The target is an archaeal winged helix-turn-helix transcriptional regulator, or possibly one domain of it, and the binder is a nanobody.

Target sequence: MSGKMLSGTLKELELIERHLMMLKAIKANQPVGIIRLSELTGIPQHKVRYSLRLLERDGLIMATQDGAKITDRYGDFTRELAESLDKAISVAEGIRDRASKE

Starting nanobody: QVQLQESGGGLVQPGGSLRLSCAASGFTFSRNWMYWVRQAPEKGLEWVSTISLDGYLTYYKDSVKGRFTVSRDNAKNTLYLQMNSLKPEDAAQYYCATSEDGLPASLDYRGQGTQVTVSS

In silico complex, binder last:
Amino acid sequence: MSGKMLSGTLKELELIERHLMMLKAIKANQPVGIIRLSELTGIPQHKVRYSLRLLERDGLIMATQDGAKITDRYGDFTRELAESLDKAISVAEGIRDRASKE
Amino acid sequence: QVQLQESGGGLVQPGGSLRLSCAASGFTFSRNWMYWVRQAPEKGLEWVSTISLDGYLTYYKDSVKGRFTVSRDNAKNTLYLQMNSLKPEDAAQYYCATSEDGLPASLDYRGQGTQVTVSS
């Protein structure tokens, strides 16, 4: 079980999925606040707040008087993320192939 | 069809421990975030804990943090909740849950539950 060598990397991938879950919850329930998002996602409010700050910094959501809303940058984000993940998969496949040599 | 079966509940004294299990079938367990929720008679459904696909991320309701530990065994399609230092306010029907539509808080699927009773 060599997952310990990659545990930090695998955790970062799960954090990306948490952000995607947050965006999906916002898209389905907007405008939506932190308390409601915490209930919807099963993520503590302080973690929701930090995720929203990152998403707002990246232009994916906007804060409004009534809560968070998705911006028109969402489509570009999902396409760009998919492209980046494809590159990461290719790199990981290469590493796996070199590691299985012997 | 999604099936979730909880077990391990029972009667325990304050300060005691119980370990809940949830056997899952009918879906790809390792591809779904899993949740523990509970329901006491005078309350609605209350979120307790969350665990990610491989368990690198775990989250707890503040009132159980430090006392409860969520874990999973993806090879056995089983979710666990270790409950230590149990208090009367922890008494509830406990359910494991997941979501089909990619909105984890929807909690579309849950089992029949297992009862945890803490004696006074």

The site is largely helical. It mixes the target's charged Glu14, Glu17 and Arg18 with nonpolar Leu10, Leu15 and Met21, and includes the stretch from Leu40 to Pro44, where a helix gives way to a loop.

All structures and outcomes here are computed, and none has been measured. Numbering is sequential along each chain, not an antibody scheme. Mutations are always in the nanobody, and each design is built on and compared with the reference, the best design so far.

## Design 1

What does Asp54Leu do in CDR2?

Prediction: It scores far above the start and becomes the reference. Asp54 holds a negative charge near target Glu14. Leucine keeps the backbone hydrogen bond to that glutamate and packs against it and target Leu10, while binder Leu53 gains a backbone bond to it too. Trading repulsion for nonpolar contact probably explains the gain.

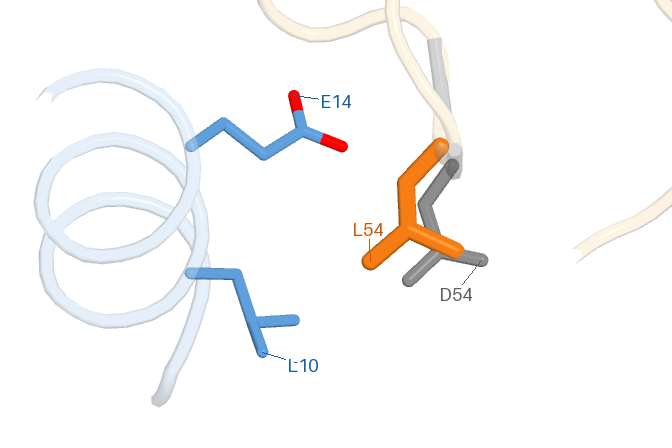
Asp54Leu is shown with the old side chain gray, the new one orange, and target Leu10 and Glu14 blue. These views use one predicted model apiece and draw its polar contacts as dashes; the discussion ignores those that don't recur across predictions.

## Design 2

How do Thr50Glu, Leu54Ser and Tyr59Asn fare together in CDR2?

Prediction: They come out far behind, with no reliable pose. In the reference, Thr50 hydrogen-bonds to the backbone of target Gly42, Leu54 covers target Leu10, and Tyr59 bonds to target Arg18. Losing any of these could matter.

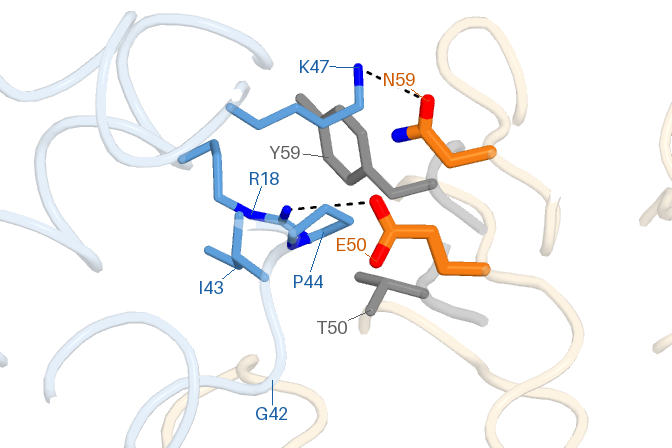
Tyr59Asn and Thr50Glu appear with target Arg18, Gly42 and Pro44.

## Design 3

What about Gly55His and Tyr59Leu in CDR2, with Pro104Met in CDR3?

Prediction: This design is far inferior by the score. Tyr59 lies against target Arg18, Ile43, Pro44 and Lys47, whereas leucine reaches only the proline and lacks a hydrogen-bonding hydroxyl. That loss may outweigh Met104's new backbone bond to target Leu40.

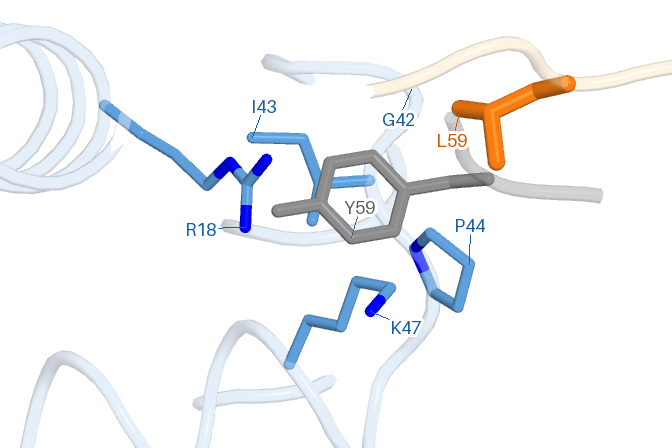
Tyr59Leu appears with target Arg18, Ile43, Pro44 and Lys47.

## Design 4

Do Tyr35Ser in CDR1 and Ser52Leu and Tyr59Ile in CDR2 help or hurt?

Prediction: They are expected to hurt greatly. The side chains that hydrogen-bond to target Glu14 and Arg18 from positions 52 and 59 become nonpolar, but without a dependable pose the cause stays open.

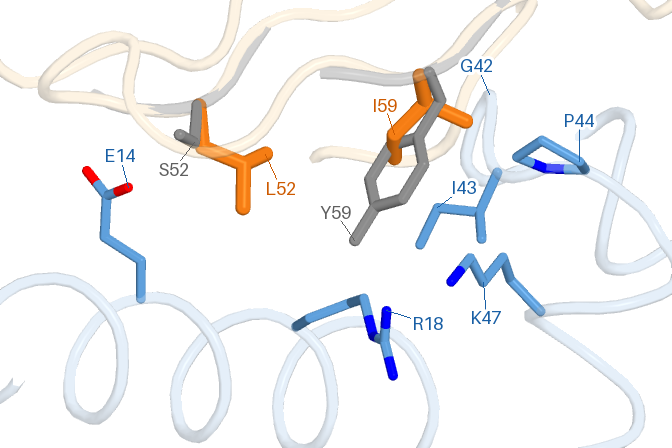
Tyr59Ile and Ser52Leu are overlaid on the earlier pose near target Glu14 and Arg18.

## Design 5

What follows from Leu57Phe in CDR2?

Prediction: The design scores below the reference. Both side chains contact target Lys11, Glu14 and Leu15, but binder Tyr59 no longer packs against target Arg18. The larger ring may disturb its neighbour.

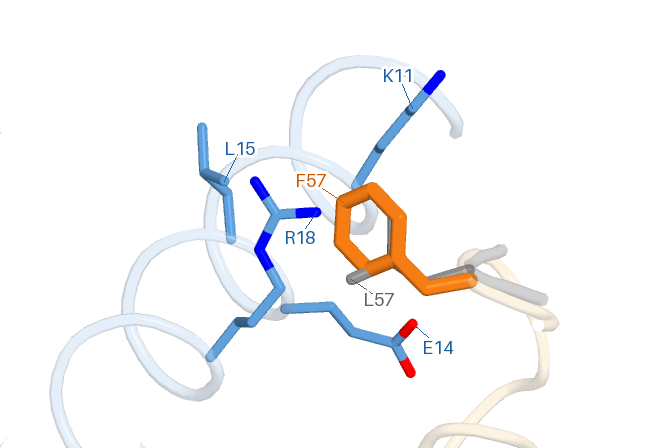
Leu57Phe is drawn with target Lys11, Glu14, Leu15 and Arg18.

## Design 6

Where do Leu53Tyr and Leu54Asn in CDR2 lead, alongside Pro104Glu in CDR3?

Prediction: The design falls far behind, and its placement is uncertain. All three add polarity where the reference packs against the target, including at target Leu10 and Met21. No single mutation can be blamed.

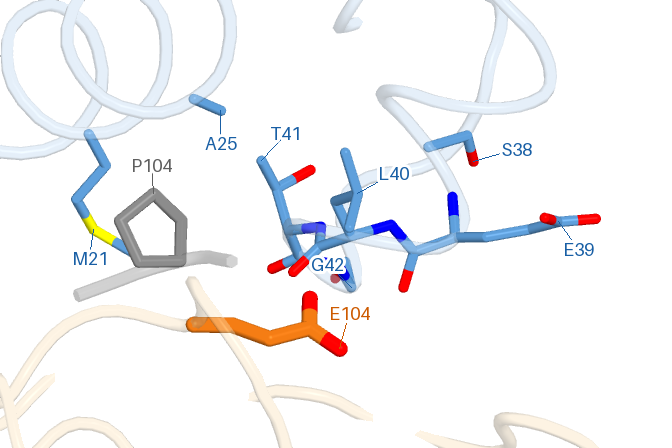
Pro104Glu is overlaid on the earlier pose near target Met21 and Thr41.

## Design 7

Where does Asn32Arg in CDR1 lead, alongside Glu100Asp and Pro104Leu in CDR3?

Prediction: The design comes out ahead, and all three mutations enter the reference. Positions 32 and 100 make no lasting target contact before or after. Pro104 rests on target Met21 and Thr41, while Leu104 meets target Thr41 and Gly42 and bonds backbone to backbone with target Leu40. Leucine has the backbone NH that proline lacks, a plausible benefit that is not isolated here.

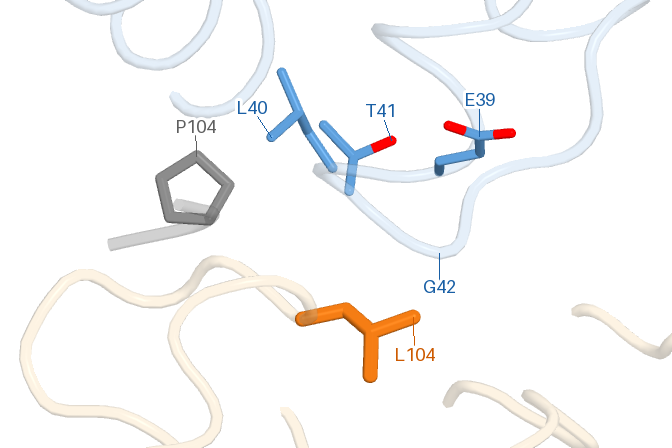
Pro104Leu appears with target Leu40, Thr41 and Gly42, the old binder overlaid on the new pose.

## Design 8

How do Thr50Ser, Gly55Asn and Tyr59Phe affect CDR2?

Prediction: They are predicted to be very damaging. Ser50 keeps the bond to target Gly42, and position 55 still only grazes target Glu14. Phe59, however, loses both the hydrogen bond and the packing with target Arg18, suggesting that the tyrosine hydroxyl matters.

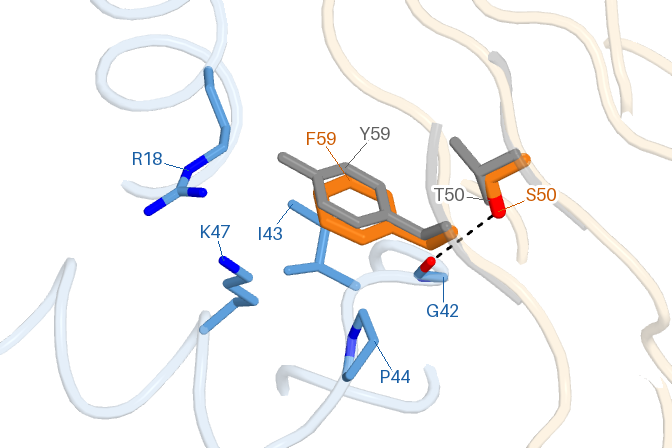
Tyr59Phe and Thr50Ser are drawn with target Arg18, Gly42 and Pro44.

## Design 9

What happens with Ser52Tyr in CDR2?

Prediction: It scores far below the reference. Serine's hydrogen bond to target Glu14 gives way to packing against target Glu14, Glu17 and Arg18. Binder Trp33 and Leu54 each lose some packing, so the ring probably crowds its neighbours.

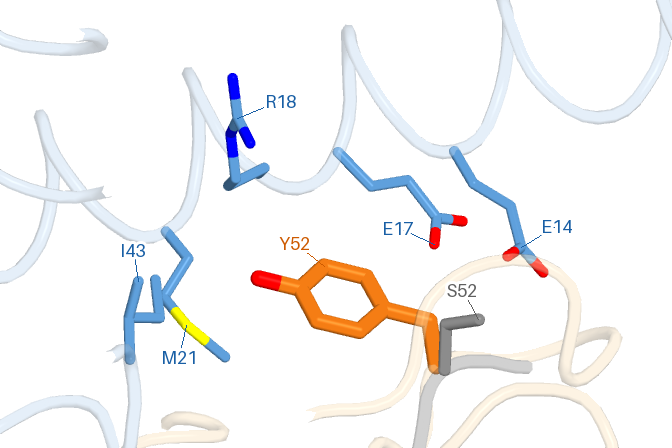
Ser52Tyr appears among target Glu14, Glu17 and Arg18.

## Design 10

What if Leu57Phe in CDR2 joins Asp101Ile and Leu103Asn in CDR3?

Prediction: The combination is far inferior by the score. Phe57 keeps leucine's partners, but binder Tyr59 again loses packing with target Arg18. Ile101 swaps a backbone bond to target Lys24 for packing, and Asn103 leaves target Met21 and Ala25. The cost may be shared.

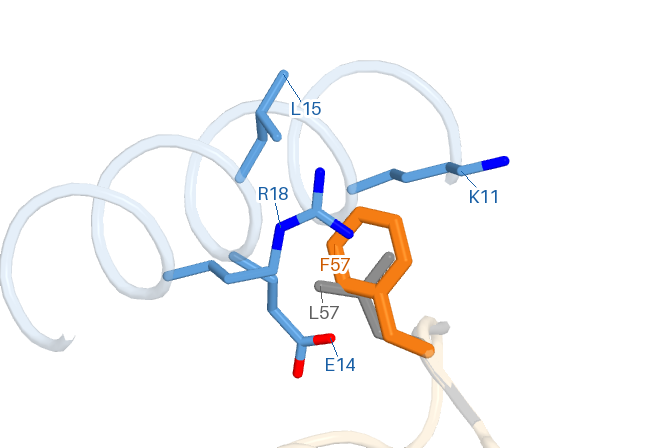
Leu57Phe is shown beside target Lys11, Glu14, Leu15 and Arg18.

## Design 11

How does Leu103Ser fare in CDR3?

Prediction: It comes out behind. Serine gains a hydrogen bond to the backbone of target Leu40 but gives up target Met21 and Ala25, and binder Asp101 and Ala105 lose their backbone bonds to the target. Leucine's nonpolar contact likely steadies the loop.

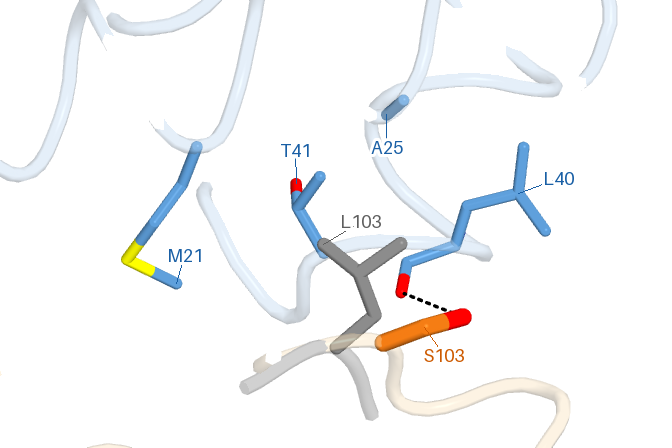
Leu103Ser appears with target Met21, Ala25 and Leu40.

## Design 12

Does Tyr56Arg in CDR2 help or hurt?

Prediction: It is expected to hurt. Arginine keeps most of tyrosine's contacts and adds a hydrogen bond to target Ser7, but stops packing against target Glu14. A flat ring may fit this surface better.

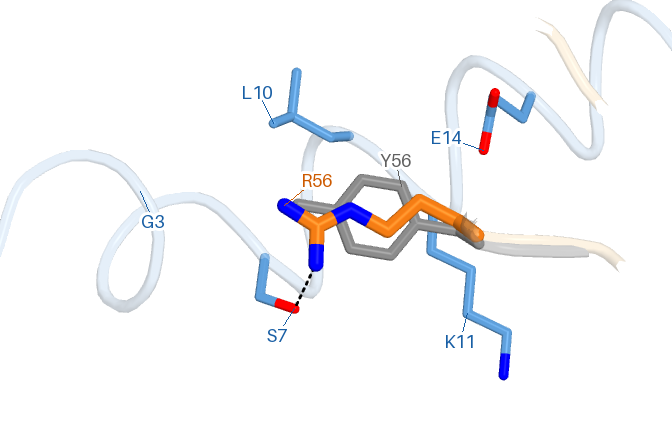
Tyr56Arg is drawn with target Ser7, Leu10, Lys11 and Glu14.

## Design 13

What does Leu53Asn do in CDR2?

Prediction: It scores about level with the reference, which keeps Leu53. The backbone bond to target Glu14 persists, and a hydrogen bond to target Glu17 replaces packing there, apparently an even trade.

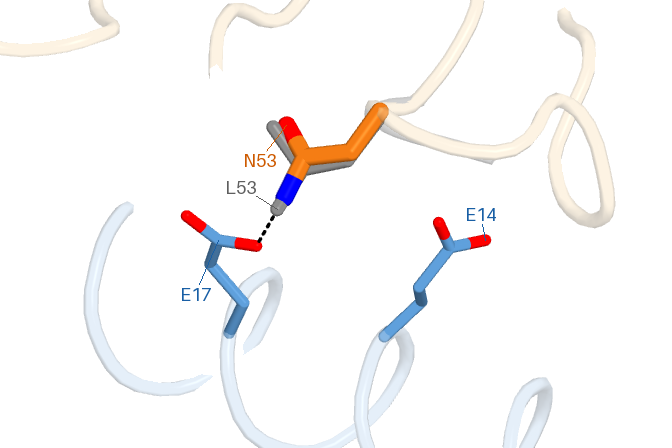
Leu53Asn appears beside target Glu14 and Glu17.

## Design 14

What comes of Tyr35Leu, Leu54Asn and Leu104Ser, one in each CDR?

Prediction: Together they land far behind. Leu35 loses tyrosine's faint contacts, Asn54 trades packing for another hydrogen bond to target Glu14, and Ser104 loses the backbone bond to target Leu40. Serine has a backbone NH too, so that group alone does not ensure the bond.

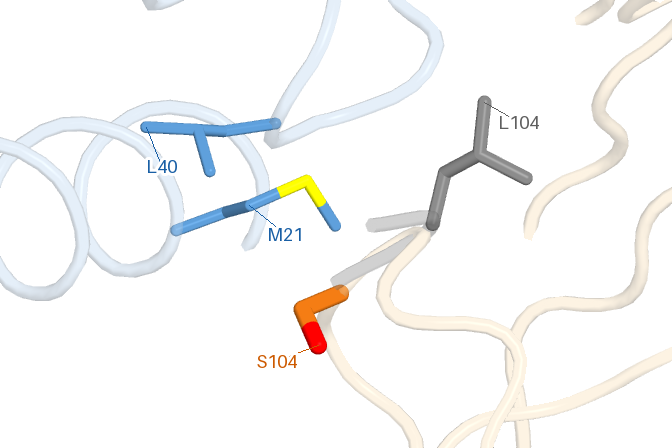
Leu104Ser appears with target Met21 and Leu40, the old binder overlaid on the new pose.

## Design 15

How about Trp33His in CDR1, with Tyr56Lys and Tyr59Trp in CDR2?

Prediction: They score far below the reference and yield no trustworthy pose. Trp33 normally hydrogen-bonds to target Glu17 and lies across target Arg18 and Met21. Both tyrosines also make broad contacts, so the effects cannot be separated.

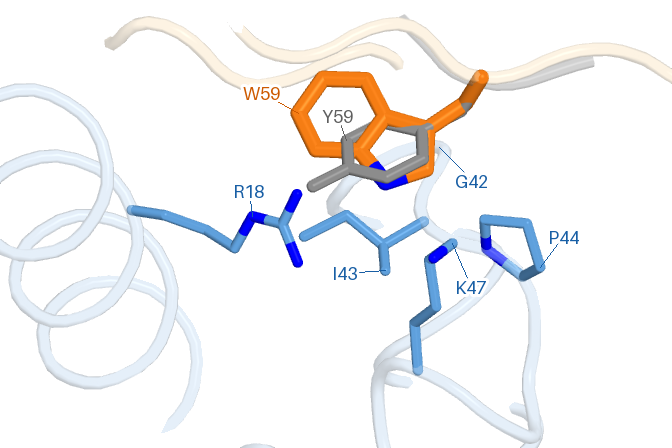
Tyr59Trp is shown with target Arg18, Ile43, Pro44 and Lys47.

## Design 16

What if Leu54Thr in CDR2 accompanies the CDR3 reversions Asp100Glu and Leu104Pro?

Prediction: The set is expected to hurt badly. Thr54 adds a hydrogen bond to target Glu14 but leaves target Leu10, and Pro104 forfeits the backbone bond to target Leu40. Either loss could contribute, while position 100 still makes no stable contact.

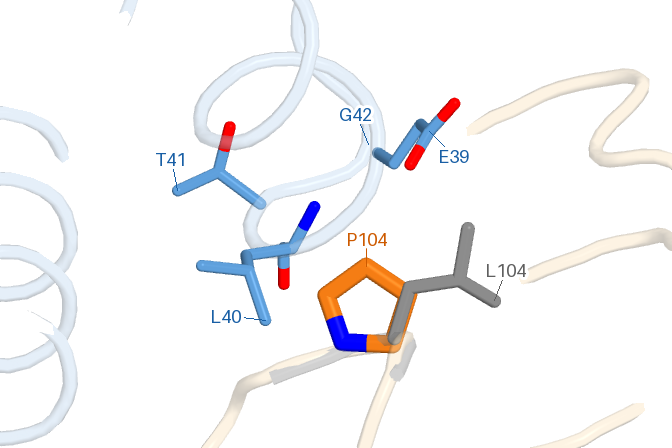
Leu104Pro is drawn with target Leu40, Thr41 and Gly42.

## Design 17

What is the effect of Gly102Leu in CDR3?

Prediction: It is predicted to be tolerated, scoring about the same, and is not kept. Glycine only brushes target Met21, whereas leucine packs against it and target Glu17. Contacts lost by binder Leu53, Leu54 and Asp101 may cancel the gain.

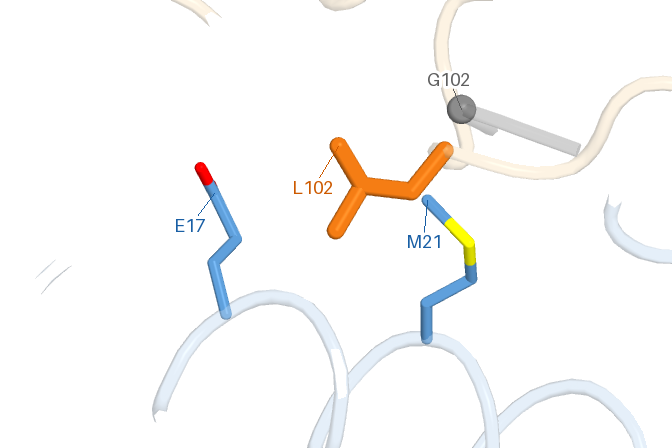
Gly102Leu appears beside target Glu17 and Met21.

## Design 18

How does Tyr35Asn fare in CDR1?

Prediction: It is far inferior by the score. Tyr35 only skims target Met21, Thr41 and Gly42, and losing such light contact hardly explains the drop. Binder Ala105 also loses its backbone bond to target Leu40, so the ring may support CDR3.

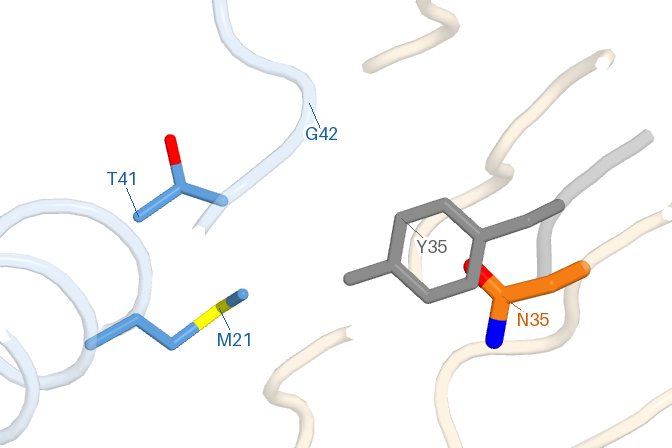
Tyr35Asn is shown with target Met21, Thr41 and Gly42.

## Design 19

What results from Leu54Thr in CDR2, with Leu104Pro and Leu107Gly in CDR3?

Prediction: The design comes out far behind. Position 107 has no stable target contact either way. As in design 16, Thr54 misses target Leu10, Pro104 lacks the bond to target Leu40, and binder Tyr56 lets go of target Glu14, which casts suspicion on the shared mutations.

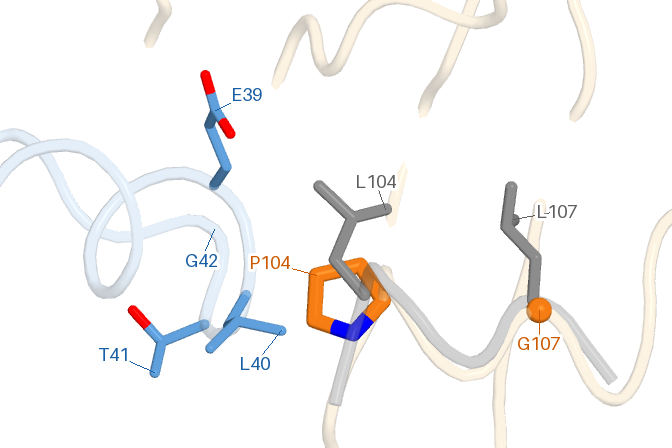
Leu104Pro and Leu107Gly appear with target Leu40, Thr41 and Gly42.

## What the target wants

Design 7 is the best overall. It carries Asn32Arg, Asp54Leu, Glu100Asp and Pro104Leu, scores far above the start, and has a confidently predicted interface.

Final nanobody: QVQLQESGGGLVQPGGSLRLSCAASGFTFSRRWMYWVRQAPEKGLEWVSTISLLGYLTYYKDSVKGRFTVSRDNAKNTLYLQMNSLKPEDAAQYYCATSDDGLLASLDYRGQGTQVTVSS

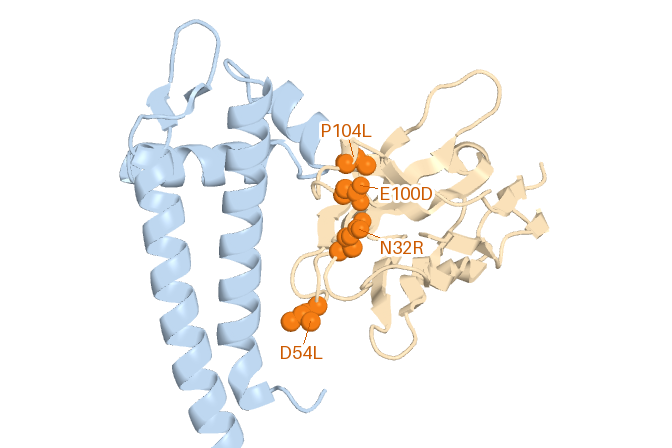
The final complex shows the target pale blue, the binder pale orange, and side chains changed from the start as orange spheres.

Around target Glu14, the predictions favor hydrogen bonds from the CDR2 backbone and a small Ser52, surrounded by the packing of binder Leu54, Tyr56 and Leu57. Binder Trp33 and Tyr59 cover the region around target Arg18, and Thr50 and framework Trp47 meet the target loop at Gly42, though none is tested alone. Every design replacing Tyr59 falls far behind.

In CDR3, the predictions favor nonpolar Leu103 against target Met21 and Ala25, and backbone bonds from Leu104 and Ala105 to target Leu40, perhaps supported by binder Tyr35. They tolerate asparagine at binder position 53 and leucine at 102. They disfavor aspartate at 54, aromatic bulk at 52 or 57, arginine at 56, small polar residues at 35 or 103 and, less certainly, neutral polar residues at 54 or proline at 104.